# Fitting a helical minibinder to a nuclear transport factor 2 family protein

The site on this bacterial nuclear transport factor 2 family protein mixes aliphatic and aromatic side chains with charged groups and exposed backbone. A binder has to cover the nonpolar surface without leaving polar groups buried and unpaired. The starting design is a 75-residue minibinder that meets the site with two helices.

Target sequence: MTTAPVQVLQALLANPRDLANVKSVTTPDVTYVSLSEDNPELKRYLPWTGTNTGPEAIGRAFEGIGRAWETKAFEVREVIEQGDKVAMFGSFTYRGRQSGQEITSPFSLLAKLRDGKIHYLQFLEDTFGTSGTLGRPRS

Starting binder sequence: QIYFLIFKNFTFFFMFDDDEDLSGKKRARLKKLRSYFSKALLQYARANEKGDKKKRDKIMSEIEKALDKIKRLLQ

Co-folded model of the target and the binder:
Amino acid sequence: MTTAPVQVLQALLANPRDLANVKSVTTPDVTYVSLSEDNPELKRYLPWTGTNTGPEAIGRAFEGIGRAWETKAFEVREVIEQGDKVAMFGSFTYRGRQSGQEITSPFSLLAKLRDGKIHYLQFLEDTFGTSGTLGRPRS
Amino acid sequence: QIYFLIFKNFTFFFMFDDDEDLSGKKRARLKKLRSYFSKALLQYARANEKGDKKKRDKIMSEIEKALDKIKRLLQ
């Protein structure tokens, strides 16, 4: 009997920058897809995006998000669980730390589990909206 | 129950990871509370799946106390 997928994902999201926590709920070869699977232009602005491997990639993504934005709200509104998969849908509100501008974006998360641990995690958002709240790289 | 309690508080966890105004002592305490909270979530889930109501309810009480401590810390 394994822990329900939604509960494993909840534990990850409760402390995603703590590598020990992330390793406790992910496989060593976990795939993390942040936004686009392969978008070099997006990666220039958001280096943690794209397809990544390993628990460290998840921690780096959330650290990068924290450096770029202050999170003002994060709401999960729908959760769908079937088999070894869980999907979450909701919205968040970010304030760009350089720009001071706020954006409310929808998000979704898809987690796929293997032996009670996340081996695949995908995060999606309104990239057009959130990118508009980024500050200039220099000045 | 635990499901809805946790989701109502997710903003809280994400919001304060990004707050640069926290003192070093508050940041260290918050880090410990978040670590405890994430472990307690998994322990609750395991107790619930095993049907161990006594252990599950004890862990829920611990989760609620941790949430209250985090809220007070951030006041």

All structures and outcomes here are computed predictions about the interface, not measurements. Each variant is made from, and compared with, the best design so far, called the parent sequence.

## 1. I6Q + D17L + S35Y

With I6Q + D17L + S35Y, the predicted interaction is essentially undisturbed, and the parent sequence stays. In helix 1, binder position 17 trades a salt bridge to target Arg17 for nonpolar contact with target Pro16 and Phe62. The binder shifts, and its Asp18 and Asp19 form new salt bridges, perhaps offsetting packing lost elsewhere.

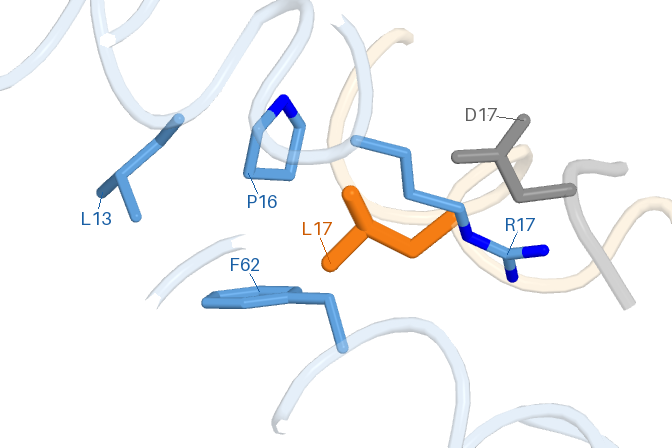
D17L is shown with the old side chain in gray, the new one in orange, and target Leu13, Pro16, Arg17 and Phe62 in blue. Throughout, dashed lines are the polar contacts of just the one model drawn; the description keeps to bonds found in a majority of the models.

## 2. F14I + R34L + S38T

Compared with the parent sequence, F14I + R34L + S38T is predicted to bind far worse and is dropped. Before the edits, binder Phe14 lies against target Leu13, Phe62, Thr71 and Phe74, while Arg34 and Ser38 of helix 2 hydrogen-bond to the target. The variant cannot be placed reliably, so its contacts offer no explanation.

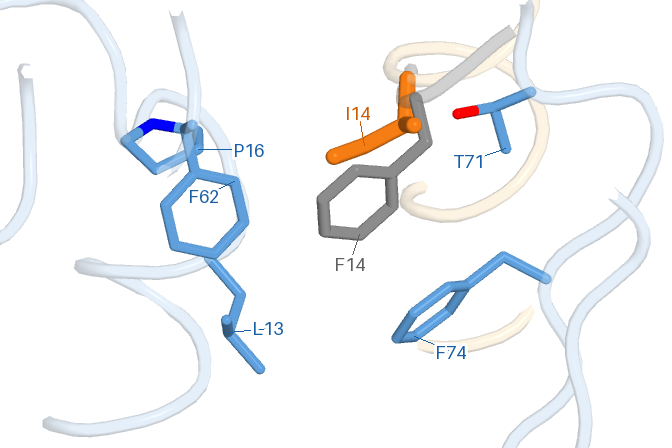
F14I is shown with target Leu13, Pro16, Phe62, Thr71 and Phe74.

## 3. E49A

E49A is expected to improve binding and is carried forward. Binder Glu49, in helix 2, rests against target Met1 and Thr2, which alanine only grazes. The pose adjusts, bringing binder Phe7 onto target Leu13 and binder Phe16 onto target Phe62 and Phe74. The benefit may come from this reseating of helix 1.

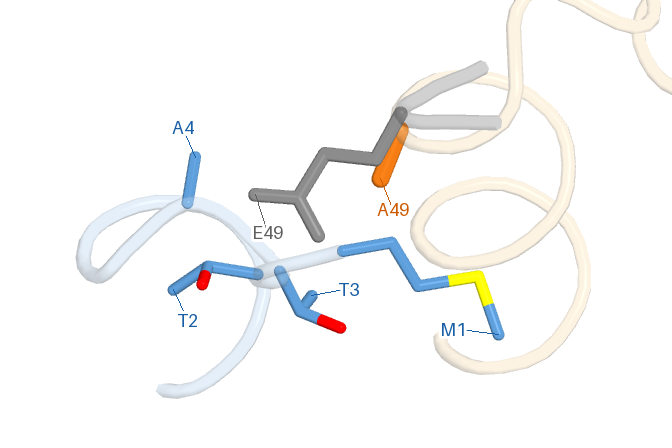
E49A is shown with target Met1, Thr2, Thr3 and Ala4.

## 4. F12T + D18K + A49N + K50Q

By prediction, F12T + D18K + A49N + K50Q leaves the binder holding the target about as tightly, and it is not adopted. Binder Asn49 hydrogen-bonds to the backbone of target Thr2, and binder Gln50 meets target Met1. Binder position 12, however, gives up most of its contact with target Phe74, so gains and losses may cancel.

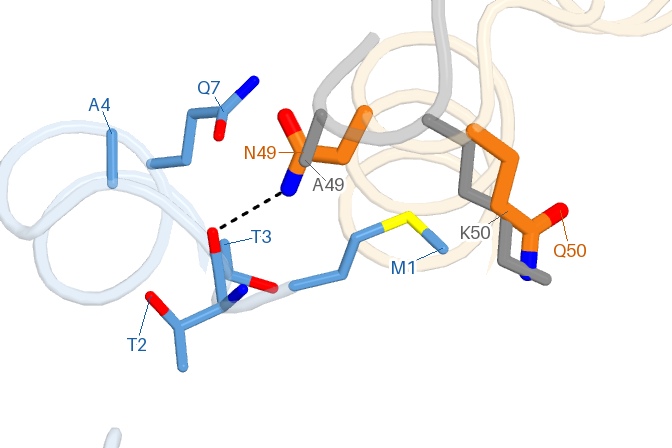
A49N and K50Q are shown with target Met1, Thr2, Thr3 and Gln7.

## 5. D17Y

Applied to the parent sequence, D17Y is modelled as roughly binding-neutral and is not kept. Binder Asp17 has a salt bridge to target Arg97 and hydrogen bonds to target Thr71, whereas tyrosine merely brushes target Arg17. The aspartate also sits near target Glu70, so relief of charge repulsion may compensate for the lost bonds.

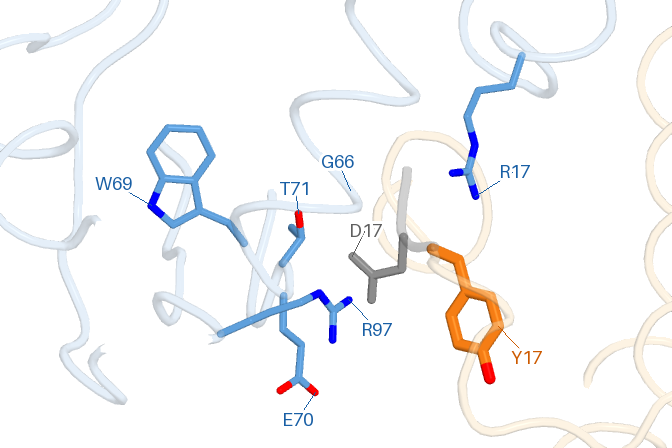
D17Y is shown with target Arg17, Glu70, Thr71 and Arg97.

## 6. R34K + K50E

Following R34K + K50E, predicted binding is about the same, so the parent sequence stands. Binder Lys34 avoids the arginine's close approach to the like-charged target Arg17, and binder Glu50 reaches target Met1. These apparent gains may be balanced by binder Phe7 leaving target Leu13.

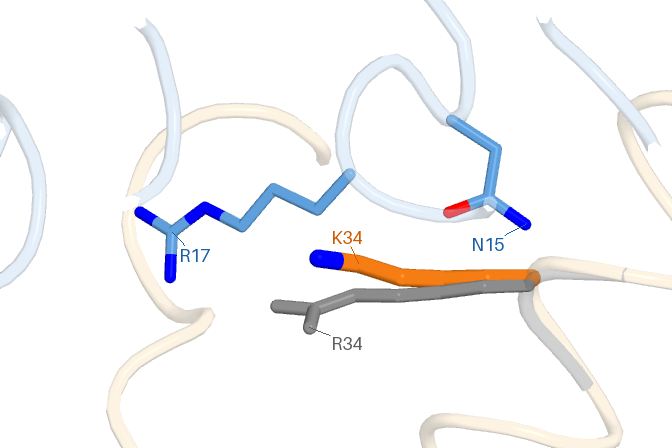
R34K is shown with target Asn15 and Arg17.

## 7. M15N + S38T + A45G + R46K

Due to M15N + S38T + A45G + R46K, the predicted interaction is reinforced, and all four edits are kept. Binder Asn15 replaces a loosely engaged methionine and hydrogen-bonds to the backbone of target Thr71. Binder Thr38, with its extra methyl group, exchanges a hydrogen bond to target Asn21 for packing against target Ala11, Ala14 and Asn15. Either could help, but the pose also moves and binder Gly45 has less contact with target Gln7, so the credit cannot be assigned.

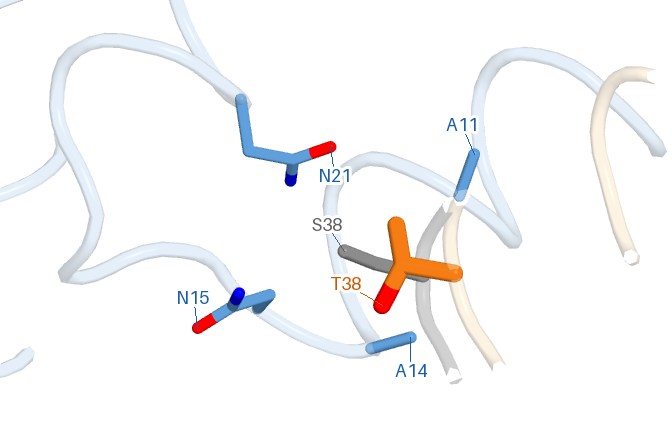
S38T is shown with target Ala11, Ala14, Asn15 and Asn21.

## 8. T11L + F13I + F37Y

Set against the parent sequence, T11L + F13I + F37Y has far worse computed binding and is discarded. Binder Leu11 adds contact with target Thr71. Binder Tyr37 still covers target Ala14, but binder Ile13 scarcely reaches it. The pose shifts and binder Phe7 loses target Met88, suggesting that helix 1 sits less well.

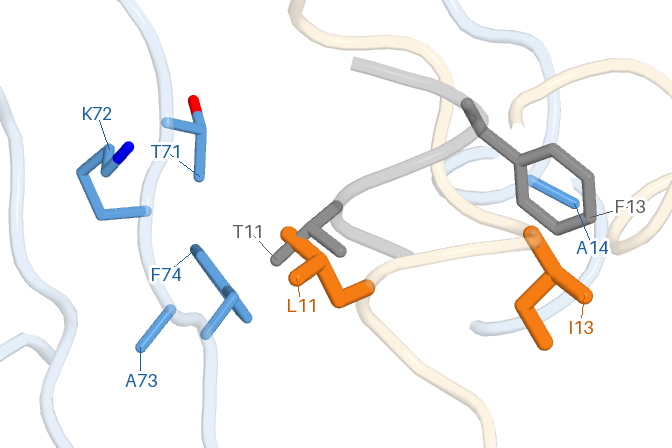
T11L and F13I are shown with target Ala14, Thr71, Ala73 and Phe74.

## 9. F13M

F13M is expected to weaken binding and is not kept. Both side chains at binder position 13 lie against target Ala14, so the contacts do not explain the loss. A rigid ring may cover this small methyl group better than a flexible chain does.

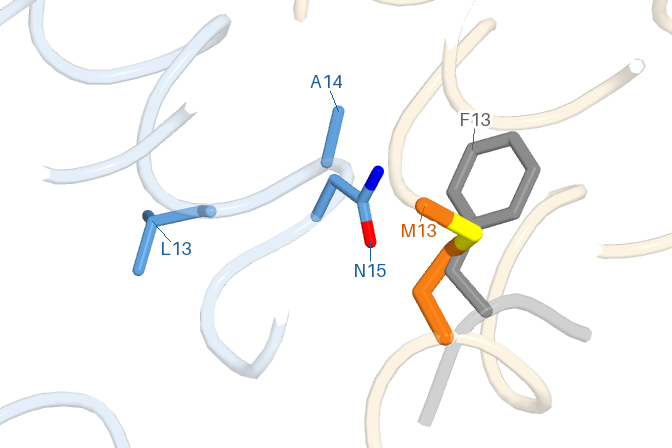
F13M is shown with target Leu13, Ala14 and Asn15.

## 10. I6V + T11P

In the model, I6V + T11P leaves the binder holding the target far more tightly, and it becomes the parent sequence. Binder Pro11 meets target Thr71 where threonine met target Ala73, and the shorter binder Val6 eases away from target Gln10. That glutamine gains a hydrogen bond with the backbone of binder Tyr3, while binder Phe14 reaches target Pro16. Proline usually disrupts helices, but here it may favor a local shape that suits the target, although neither edit is tested alone.

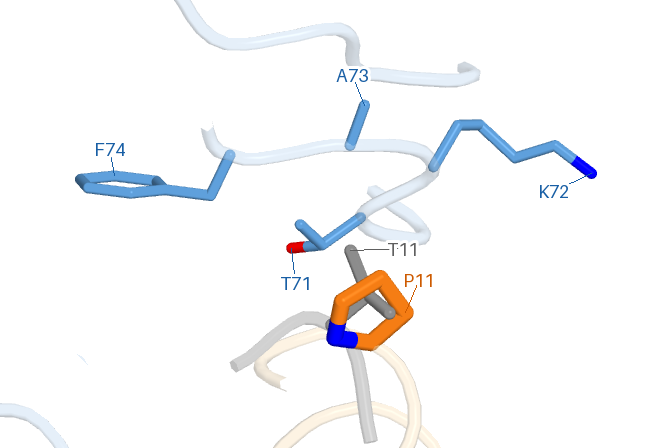
T11P is shown with target Thr71, Lys72, Ala73 and Phe74.

## 11. I2E + N15F + G45A

Applied to the parent sequence, I2E + N15F + G45A strongly disfavors predicted binding and is rejected. Binder Phe15 cannot supply asparagine's hydrogen bond to the backbone of target Thr71 and lies against target Ala14 instead. In the altered pose, binder Tyr3 loses target Val6, Gln10 and Val79. The asparagine may help hold helix 1 in register.

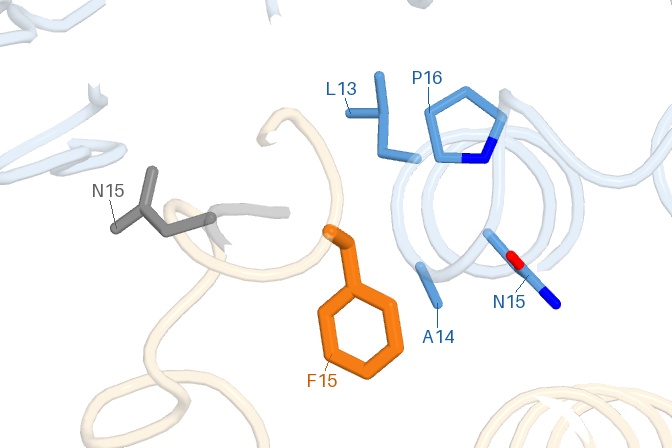
N15F is shown with target Leu13, Ala14, Asn15 and Pro16, with the old binder laid onto the new pose.

## 12. F10Y + D18E + L42Q

Following F10Y + D18E + L42Q, modelled binding is greatly reduced, and the edits are dropped. Binder Tyr10 loses most of phenylalanine's contact with target Leu13, Ala14 and Phe74. Binder Gln42 gives up target Val25 for hydrogen bonds to target Asn21 and Ser24, while binder Glu18 keeps the salt bridge to target Arg17. Putting polar groups on nonpolar surface is a plausible cost.

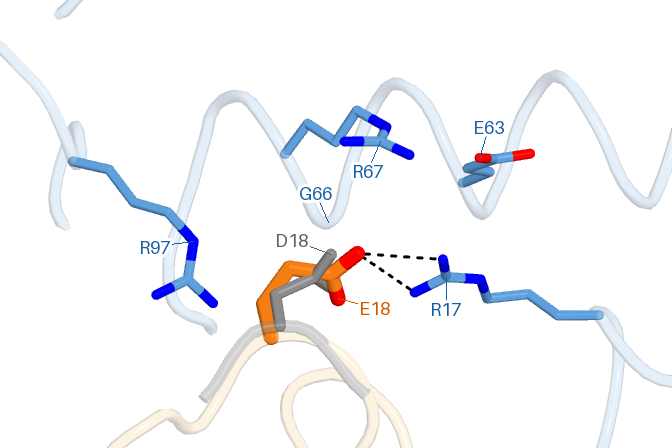
D18E is shown with target Arg17, Gly66, Arg67 and Arg97.

## 13. F10L + F14W + N48K

Due to F10L + F14W + N48K, the computed interaction is reinforced, giving a new parent sequence. Binder Phe14 contacts target Leu13 and Pro16, whereas Trp14 spans target Pro16, Phe62, Thr71 and Phe74 and hydrogen-bonds to the backbone of target Leu13. Binder Leu10 retains the phenylalanine's partners, and binder Lys48 stays peripheral. The indole, with its broad face and NH donor, may explain the gain, though it is not tested separately.

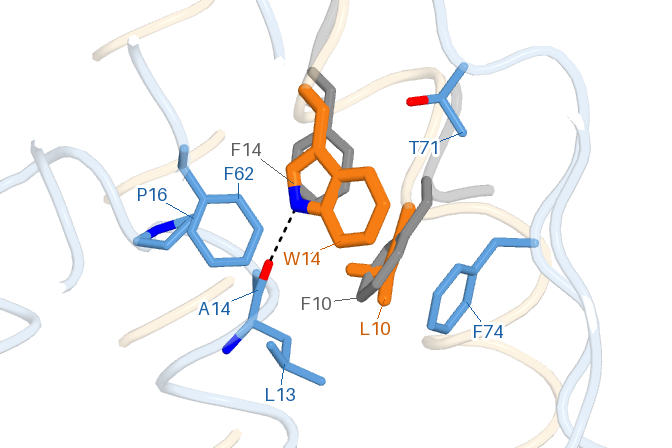
F14W and F10L are shown with target Leu13, Ala14, Pro16, Phe62, Thr71 and Phe74.

## 14. L10M + D18E

Compared with the parent sequence, L10M + D18E is predicted to bind worse and is set aside. Binder Met10 picks up target Gln10 but loses target Phe74. Binder Glu18 keeps the bridge to target Arg17 and extends to target Arg67 and Arg97. Either the lost nonpolar contact or the longer acid could be responsible.

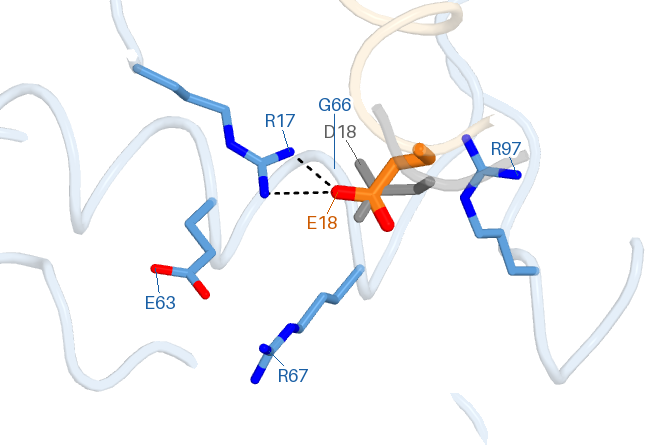
D18E is shown with target Arg17, Glu63, Gly66, Arg67 and Arg97.

## 15. N15Q + D18G + R34E + L42Y

N15Q + D18G + R34E + L42Y is expected to weaken binding greatly and is discarded. In the parent sequence, these binder positions respectively engage the target's Thr71 backbone, Arg17, Asn15, and the patch formed by Ala11 and Val25. No dependable pose emerges for the variant, perhaps because contacts on both helices are disturbed at once.

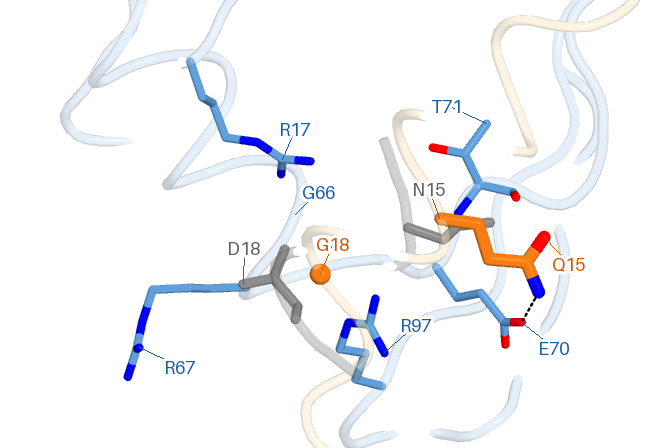
D18G and N15Q are shown with target Arg17, Gly66, Glu70, Thr71 and Arg97.

## 16. F7L + D17L + K48L

By prediction, F7L + D17L + K48L leaves the binder holding the target less tightly, and it is not adopted. Binder Phe7 reaches target Val6, Gln10, Leu13, Val76 and Met88, of which leucine retains only Val76 and Met88. Contacts at the other edited positions change little, so the smaller side chain at position 7 is the likeliest cause.

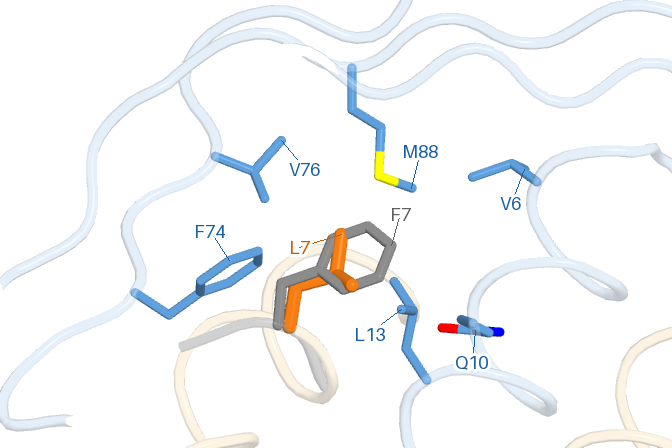
F7L is shown with target Val6, Gln10, Leu13, Val76 and Met88.

## 17. W14I

Applied to the parent sequence, W14I strongly disfavors computed binding, so tryptophan stays. Binder Ile14 keeps only target Thr71, losing target Pro16, Phe62 and Phe74 and the hydrogen bond to target Leu13. This single edit isolates the importance of position 14. Isoleucine seems too small for the site, consistent with the poor result of variant 2.

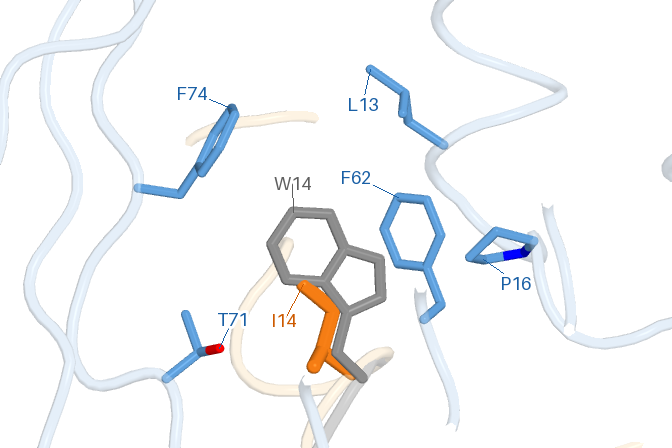
W14I is shown with target Leu13, Pro16, Phe62, Thr71 and Phe74.

## What this target wants from a binder

The best design is variant 13, which has a confidently modelled interface and is predicted to bind far better than the starting design. It carries I6V + F10L + T11P + F14W + M15N + S38T + A45G + R46K + N48K + E49A.

Final binder sequence: QIYFLVFKNLPFFWNFDDDEDLSGKKRARLKKLRSYFTKALLQYGKAKAKGDKKKRDKIMSEIEKALDKIKRLLQ

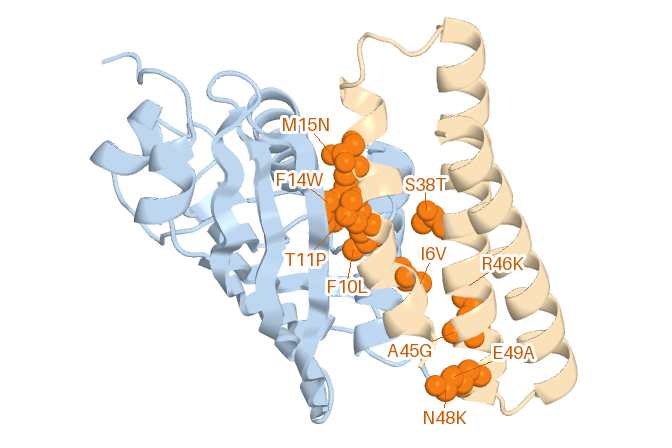
The final complex is shown with the target in pale blue, the binder in pale orange, and side chains that differ from the start as orange spheres.

The predictions favor a nonpolar face on binder helix 1 that bridges the target's first helix and its strands. The clearest preference is for a large aromatic at binder position 14, where tryptophan both covers surface and bonds to backbone. Binder Phe13 is preferred to methionine over target Ala14. Evidence from combined edits also supports binder Phe7, leucine or phenylalanine at position 10, and Pro11 together with Val6.

Around this core, the favored design pairs binder Asn15 with the target Thr71 backbone, binder Asp18 with target Arg17, and binder Arg34 with target Asn15. On binder helix 2, Thr38 and Leu42 cover small nonpolar side chains of the target, and alanine is preferred to glutamate at position 49.

The predictions argue against isoleucine at binder position 14. Less certainly, they also argue against shrinking position 7, adding polar groups at positions 10 and 42, or replacing binder Asn15 and Asp18. New hydrogen bonds or salt bridges at the rim bring no predicted gain in variants 1, 4 and 12, each of which also gives up nonpolar packing.